The target is a DNA replication protein from Bacillales.

Target sequence: MISSILDLSNHFECAQGCVDGFILDGWTARECVCQQQRRLNARLQHAMIPEEFERATFAQYRTETSVQANMLKCMQRYLNQFAELLPQQQNGFGFMAAYGESRLRELKGAARAQAKAQHNNFGLGKTHLQIAAAKELIRRGFAVFCISDVAFMDELSRARAYNDDGVAVSRLLESAIRSDVLVWDDIGKAKPSDYRLDMYYQIINERYKAKRPIIFSSNEDSETLSERIGDAAASRLLGMARGNTFTVEGKDFRLTGGERA

Starting nanobody, numbered sequentially along its chain: QVQLQESGGGLVQAGGSLRLSCAASGSIGSIDTMGWYRQAPGKQREFVAISRGSYTDYAGSVKGRFTISRDNAKNTVYLQMNSLEPEDTAVYYCNVRVGGDNYWGQGTQVTVSA

The two are predicted to dock like this:
């Protein structure tokens, strides 16, 4: 049912013969039954879901490892509790690394190669699960906005340079702050700058104050995330996801000698 | 400031029905979400039902027995409670979300006798 509703959003044509979602009845207009589908289509379009994840669903998420099975279960549990969590301060969700990517950058040679092998988070499908969650929340009527950290921070930086009295920056910030749910992929990946630290704080603090959930993923751990996005922003983000943060670590079974814990 | 007034609580025998109402007033703009939560003695407050646009959701323990509805013109949300059980005994709270701010009513007592 969920996937068929979302699949139909791309090719919807009303069977009632309405005009833009309205049925004329003498001198009045009333909403056609298709308005629900038109609103769904609009929310999907506004969410900015990347094309490569357009078909991401929970059913298509591959659970080849126990880590992936646990990640799926955690996300589904969060969504099952979403209405209960929504009025609370702790209404967010997060995937994080056990060993932050920034720590890997400080290692050299064999030590770095060994650390990468031990702490490999590649291929776990965090983005797939985040998009599947976004689509379910969109089906529930929530306005969801999806951002990739590097792309969004680069876009903010470019918009800062416009001679438009800050209008482009304000529009981008409004989308990230005012959506019912913000899905933030790979937060902390962009290189820090004073401007970007201010933008992280502004977005996260405003959502924190308004109790607007953030579903995030990061390849950083809690300490290295603070270094990448700022202490105050990280503290608020992690506080919102308290009780719904899953620390993920993928290990290649073959690289560890074939044993499993 | 947003004020919420619940009504419709009371004492009812098991198998009976009640209808709760919650009217929102004051400095209200567009109401995003309206919902019902409850708290039994000695327990934590728990989710009952939520309404957002055409989307509704219910706690598993009340699904099929309770129905949430809303009248946007009156900024009022209702909870129709059928087939009541003693386990439904609690203080029922209205919650309204406006621009991300949560507002809570004072609660109305529902008591279901065996």
């Amino acid at each position: 049912m969920i996937s068929s509703i979302l699949d139909l959003s791309n090719h919807f044509e009303c069977a009632q013969g309405c005009v833009d979602g309205f049925i004329l009845d003498g001198w009045t207009a009333r909403e056609c039954v298709c308005q629900q589908q038109r609103r769904l289509n609009a929310r999907l379009q506004h969410a900015m879901i990347p094309e490569e994840f357009e078909r991401a669903t929970f059913a298509q998420y591959r659970t080849e490892t126990s880590v992936q099975a646990n990640m799926l279960k955690c996300m589904q549990r969060y969504l099952n509790q979403f209405a209960e969590l929504l009025p609370q301060q702790q209404n967010g969700f997060g995937f994080m690394a056990a060993y932050g990517e920034s720590r890997l950058r400080e290692l050299k040679g064999a030590a770095r190669a060994q650390a990468k092998a031990q702490h490999n988070n590649f291929g776990l499908g965090k983005t797939h699960l985040q998009i599947a969650a976004a689509k379910e929340l969109i089906r529930r009527g929530f306005a969801v906005f999806c951002i990739s950290d590097v792309a969004f921070m680069d876009e903010l930086s470019r918009a800062r340079a416009y001679n438009d009295d800050g209008v482009a920056v304000s529009r981008l910030l409004e989308s990230a702050i005012r959506s019912d749910v913000l899905v933030w992929d790979d937060i902390g990946k962009a290189k820090p700058s004073d401007y970007r630290l201010d933008m992280y704080y502004q977005i996260i603090n405003e959502r924190y104050k308004a109790k607007r959930p953030i579903i995030f993923s990061s390849n950083e751990d809690s300490e290295t995330l603070s270094e990448r996005i700022g202490d105050a922003a990280a503290s608020r983000l992690l506080g919102m996801a308290r009780g719904n943060t899953f620390t993920v670590e993928g290990k290649d079974f073959r690289l560890t000698g074939g044993e499993r814990a | 400031q947003v004020q919420l007034q619940e009504s419709g609580g009371g004492l009812v025998q098991a198998g009976g029905s009640l209808r709760l109402s919650c009217a929102a007033s004051g400095s209200i703009g567009s109401i995003d979400t309206m919902g019902w939560y409850r708290q039994a003695p000695g327990k934590q407050r728990e989710f009952v039902a939520i309404s957002r646009g055409s989307y509704t959701d219910y706690a598993g323990s009340v699904k099929g027995r309770f129905t949430i509805s809303r009248d946007n013109a009156k900024n009022t949300v209702y909870l129709q409670m059928n087939s009541l059980e003693p386990e439904d005994t609690a203080v029922y709270y209205c919650n309204v979300r406006v621009g991300g701010d949560n507002y809570w009513g004072q609660g109305t007592q529902v008591t279901v006798s065996a």

The structures and binding effects described here may be plausible, but all are computed and none is measured.

Problem: What does G99N, in the binder's CDR3, do?

Solution: Predicted affinity is about the same, so the starting design remains the reference. Gly99 and Asn99 both hydrogen-bond to the target's Arg212 through their backbone, which needs no particular side chain. A new hydrogen bond from binder Ser54 to target Gln36 brings no evident benefit.

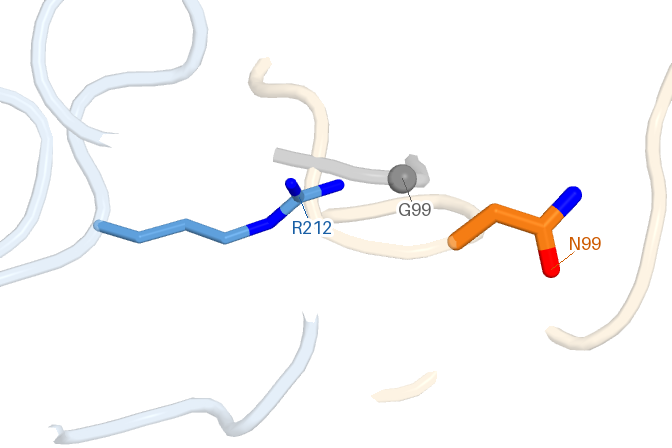
G99N beside target Arg212, with the old side chain in gray, the new one in orange and target residues in blue. These views use one predicted model apiece and draw its polar contacts as dashes; only those that persist from model to model count as bonds in the text.

Problem: How does the binder fare with I28D in CDR1 and N102Q in CDR3?

Solution: The modelled interface improves, and this variant becomes the reference. Asn102 rests against the target's Pro87; glutamine, one methylene longer, keeps that contact and also hydrogen-bonds to the proline's backbone. Position 28 makes no lasting contact either way. Gln102 is thus the likelier contributor, though neither change is tested alone.

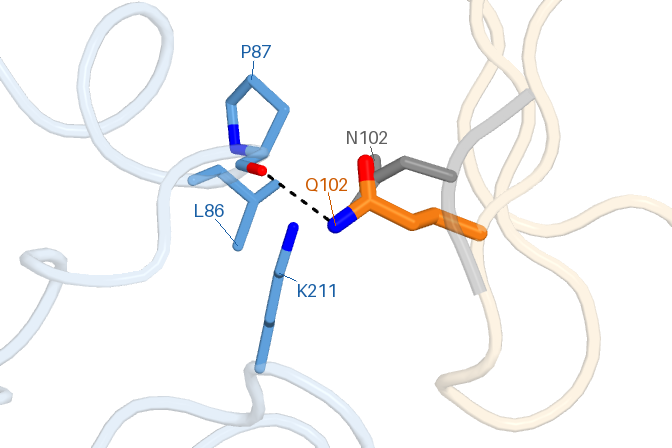
N102Q with target Leu86, Pro87 and Lys211.

Problem: What happens when S54D in CDR2 is combined with G99N?

Solution: Predicted affinity increases, and both changes are carried forward. Ser54 has no steady partner in the reference, whereas Asp54 lies against the target's Gln36 and forms a salt bridge with Arg39, both helical residues. The backbone bond from position 99 moves from target Arg212 to Arg178. Binder Phe47 gains a backbone hydrogen bond to target Glu84, while binder Tyr55 loses its bond to Arg140. Since G99N made little difference earlier, the salt bridge is a reasonable explanation.

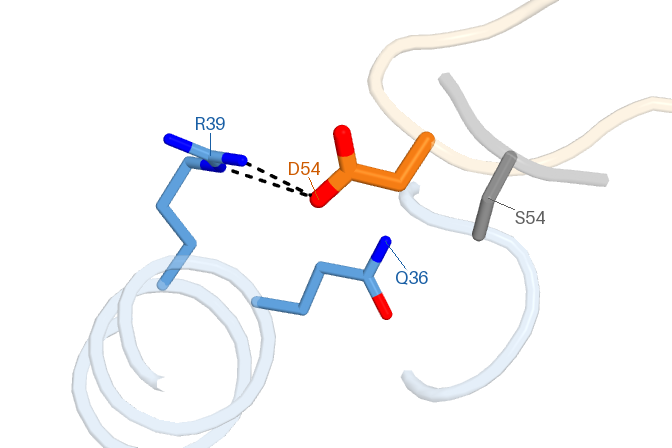
S54D with target Gln36 and Arg39.

Problem: What is the effect of Y55E, next along CDR2?

Solution: The modelled interface improves, making this the new reference. Tyr55 leans on the target's Arg140, while Glu55 touches both Arg140 and Gly141. Binder Arg52 gives up its hydrogen bond to the Gly141 backbone. An acid near arginine seems attractive, but no salt bridge appears, so the gain may reflect how a smaller residue fits here.

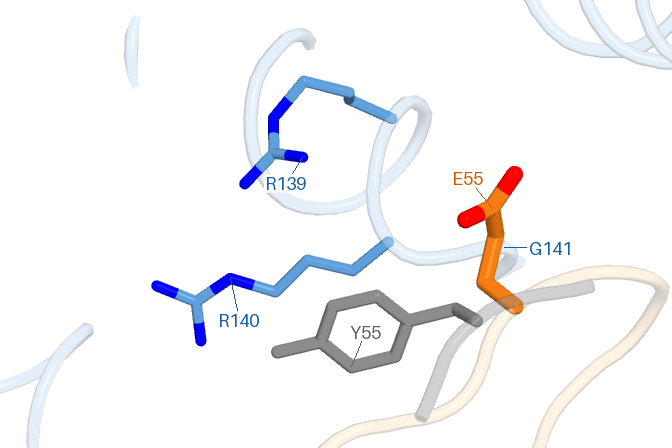
Y55E with target Arg139, Arg140 and Gly141.

Problem: What follows from T33G in CDR1 together with G53L in CDR2?

Solution: Predicted affinity decreases sharply, and the reference stands. Thr33 only grazes the target's Leu86 and Asp180, as Gly53 does its Gly141, yet the variant cannot be placed reliably on the target. Such light contacts do not explain the loss. Adding one glycine and removing another may alter the shapes of the loops.

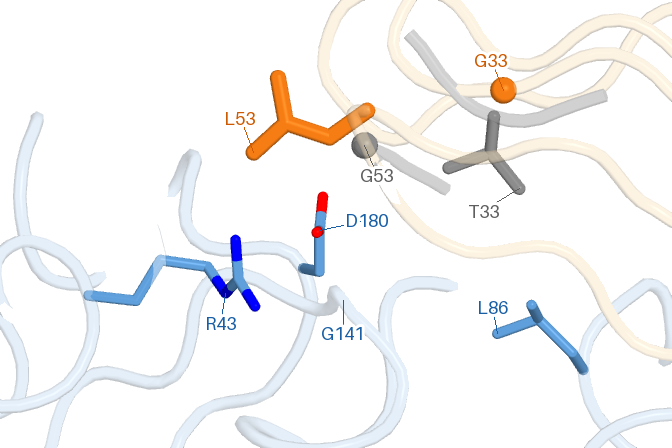
T33G and G53L laid onto the reference pose, with target Arg43, Leu86, Gly141 and Asp180.

Problem: How do T33S and N99K work together?

Solution: The modelled interface deteriorates greatly, and neither change is kept. Ser33 lacks threonine's faint contacts, while Lys99 retains the backbone bonds that Asn99 now makes to target Arg178 and Arg212. Elsewhere, binder Ile50 parts from target Ala83, and Glu55 from target Gly141. Binder Arg97 touches target Leu86 but no longer hydrogen-bonds to it, and binder Asp32 approaches the like-charged target Asp180. Lysine may be unwelcome near arginines, or threonine may support CDR1; the pair cannot tell us which.

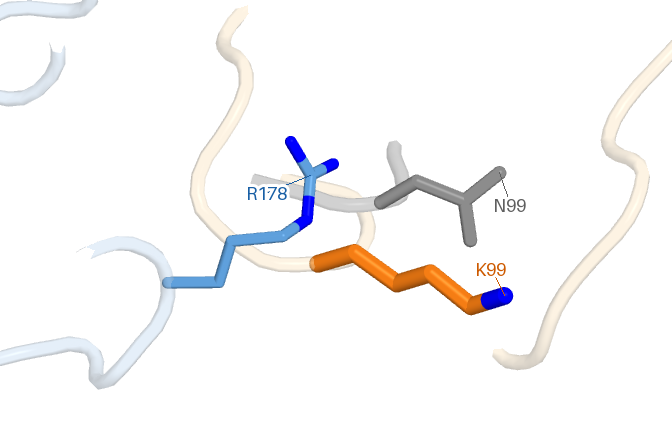
N99K with target Arg178.

Problem: What comes of N95T and D101S, both in CDR3?

Solution: There is a large decrease in predicted affinity, so both are discarded. In the reference, Asn95 just brushes the target's Pro87, and Asp101 forms a salt bridge with its Arg212. Serine cannot supply that charge, which is a plausible cause. However, the variant has no dependable bound structure, and N95T may share responsibility.

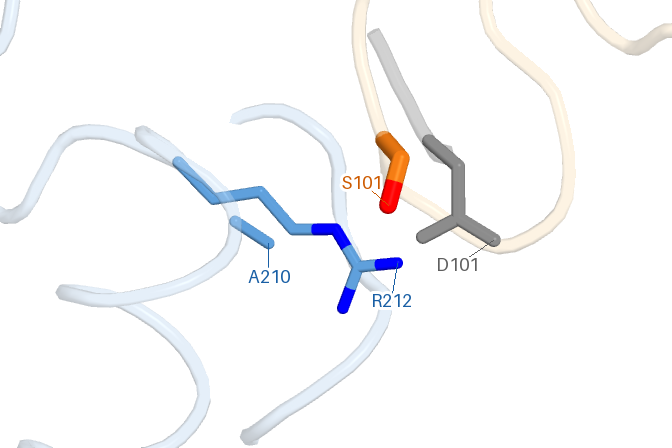
D101S with target Ala210 and Arg212.

Problem: How does E55P in CDR2 compare with the reference?

Solution: Predicted affinity holds roughly steady, and Glu55 stays. Proline touches the same target residues, Arg140 and Gly141, without carrying a charge. This suggests that fit against this patch matters more than acidity.

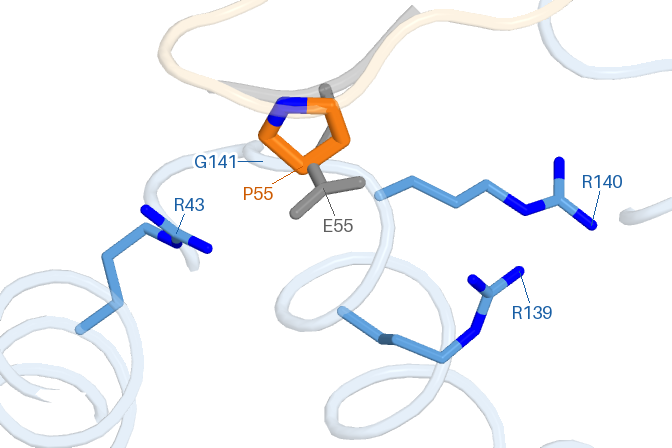
E55P with target Arg43, Arg139, Arg140 and Gly141.

Problem: What do the CDR3 changes R97Y and N99D do as a pair?

Solution: The modelled interface deteriorates severely, and the pair is dropped. In the reference, Arg97 hydrogen-bonds to the target backbone at Leu86, Ala210 and Lys211, while Asn99 uses its own backbone to reach Arg178 and Arg212. The variant's placement is too uncertain to show which bonds survive.

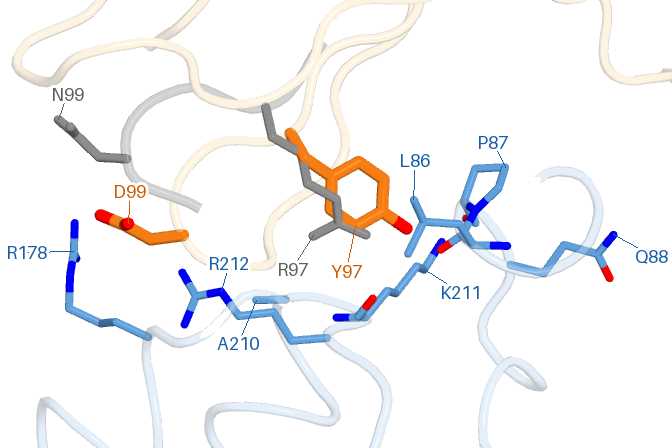
R97Y and N99D laid onto the reference pose, with target residues including Leu86, Arg178, Ala210, Lys211 and Arg212.

Problem: What does N99D do alone?

Solution: The modelled interface is essentially unchanged, and the reference keeps Asn99. Aspartate preserves the backbone bonds to target Arg178 and Arg212, and its charge earns no apparent advantage. That points toward R97Y as the trouble in the preceding pair.

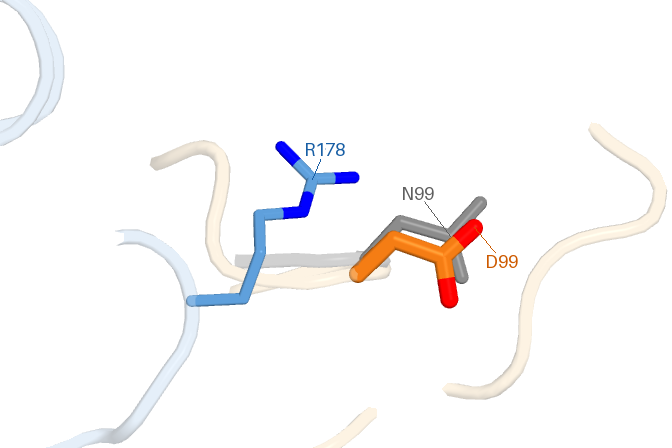
N99D with target Arg178.

Problem: How does the binder respond to Q102W in CDR3?

Solution: Predicted affinity decreases steeply, so Gln102 is retained. Glutamine both touches the target's Pro87 and hydrogen-bonds to its backbone, whereas the tryptophan variant finds no convincing bound arrangement. Aromatic rings often stack well on proline, but this one may be too bulky or unable to reproduce the bond.

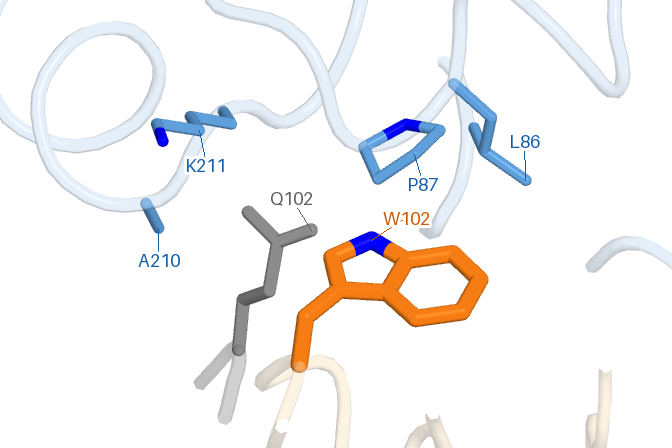
Q102W with target Leu86, Pro87, Ala210 and Lys211.

Problem: What about R97Y by itself?

Solution: The modelled interface deteriorates markedly, and Arg97 stays. Tyrosine rests on the target's Leu86 but loses the hydrogen bonds to the Leu86, Ala210 and Lys211 backbone. Binder Glu55 also slips off target Gly141. Arginine can donate to several carbonyls at once, which apparently outweighs any repulsion from the target's nearby Arg212.

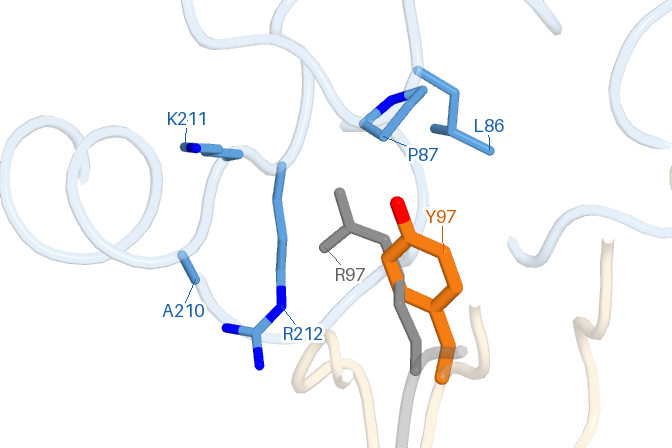
R97Y with target Leu86, Pro87, Ala210, Lys211 and Arg212.

Problem: Where does G53N in CDR2 leave the design?

Solution: Predicted affinity hardly moves, and the change is not adopted. Gly53 scarcely reaches the target's Gly141; asparagine contacts it, hydrogen-bonds to its backbone and touches target Arg43. Meanwhile, binder Asp54 loses contact with target Gln36, so gain and loss may cancel.

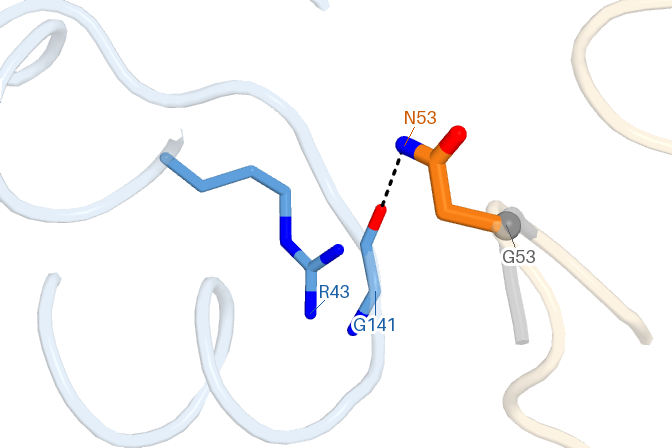
G53N with target Arg43 and Gly141.

Problem: What results from pairing E55Y with N99D?

Solution: Predicted affinity decreases, leaving the reference in place. Tyr55 keeps target Arg140 but loses Gly141, whose backbone again bonds to binder Arg52. Asp99 keeps its backbone bond to target Arg178 but not Arg212. Because N99D alone is neutral and Y55E alone is favorable, the return to tyrosine is the probable cause.

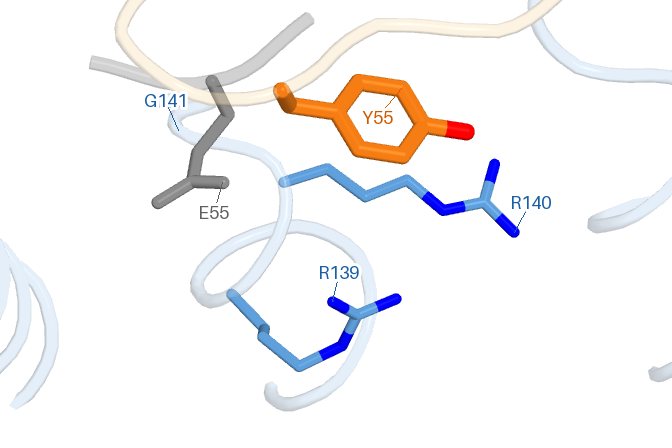
E55Y with target Arg139, Arg140 and Gly141.

Problem: How does G100Y in CDR3 affect the design?

Solution: The modelled interface deteriorates substantially, and Gly100 remains. Tyrosine lies against the target's Arg178, but target Arg212 loses both its hydrogen bond to the position 100 backbone and its salt bridge with binder Asp101. Glycine probably permits a loop shape that makes both possible.

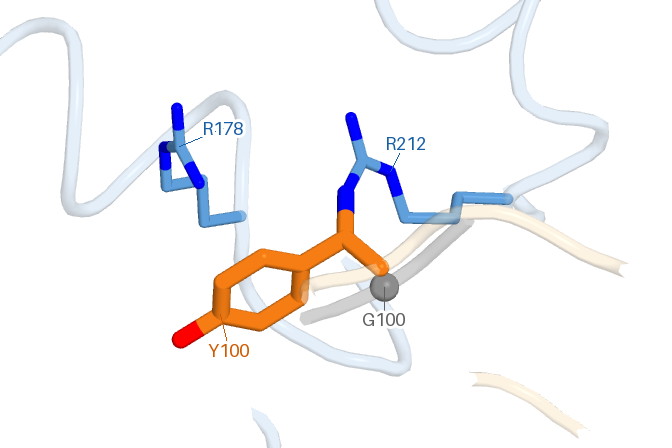
G100Y with target Arg178 and Arg212.

The best design carries I28D, S54D, Y55E, G99N and N102Q. Its interface is modelled with confidence, and its predicted affinity is far above that of the starting nanobody.

Final sequence: QVQLQESGGGLVQAGGSLRLSCAASGSDGSIDTMGWYRQAPGKQREFVAISRGDETDYAGSVKGRFTISRDNAKNTVYLQMNSLEPEDTAVYYCNVRVNGDQYWGQGTQVTVSA

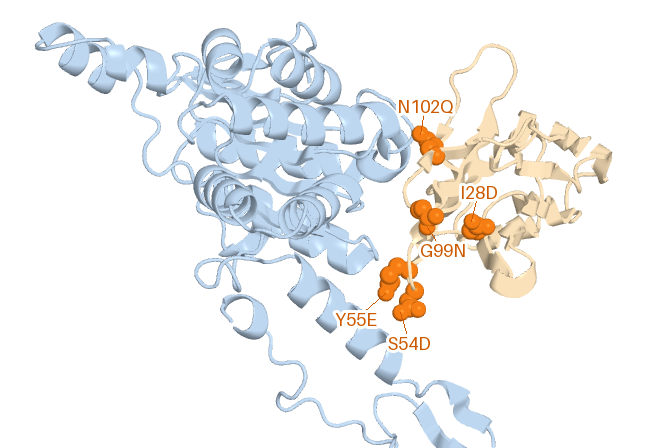
The final complex, with the target in pale blue, the binder in pale orange and side chains that differ from the start as orange spheres.

The predictions favor a CDR3 that makes polar contacts with the target's loops around Pro87 and Arg212. That means arginine at 97 and glutamine at 102 to bond to the target backbone, glycine at 100, and probably aspartate at 101 to pair with Arg212. Position 99 works through its backbone and accepts glycine, asparagine or aspartate.

In CDR2, they favor complementary charges, with binder Asp54 facing target Arg39 and the unvaried binder Arg52 facing Asp180. At 55, glutamate or proline suits the target's Arg140 and Gly141 better than tyrosine. Binder Ile50 and the framework aromatics Tyr37, Phe47 and Trp104 cover the target's Ala83, Glu84 and Pro87, although no variant tests them.

The predictions argue against large aromatic residues at 97, 100 and 102, where they replace residues that hydrogen-bond to the target. The pairs T33G with G53L, T33S with N99K, and N95T with D101S are also best avoided, though the part each change plays is unresolved.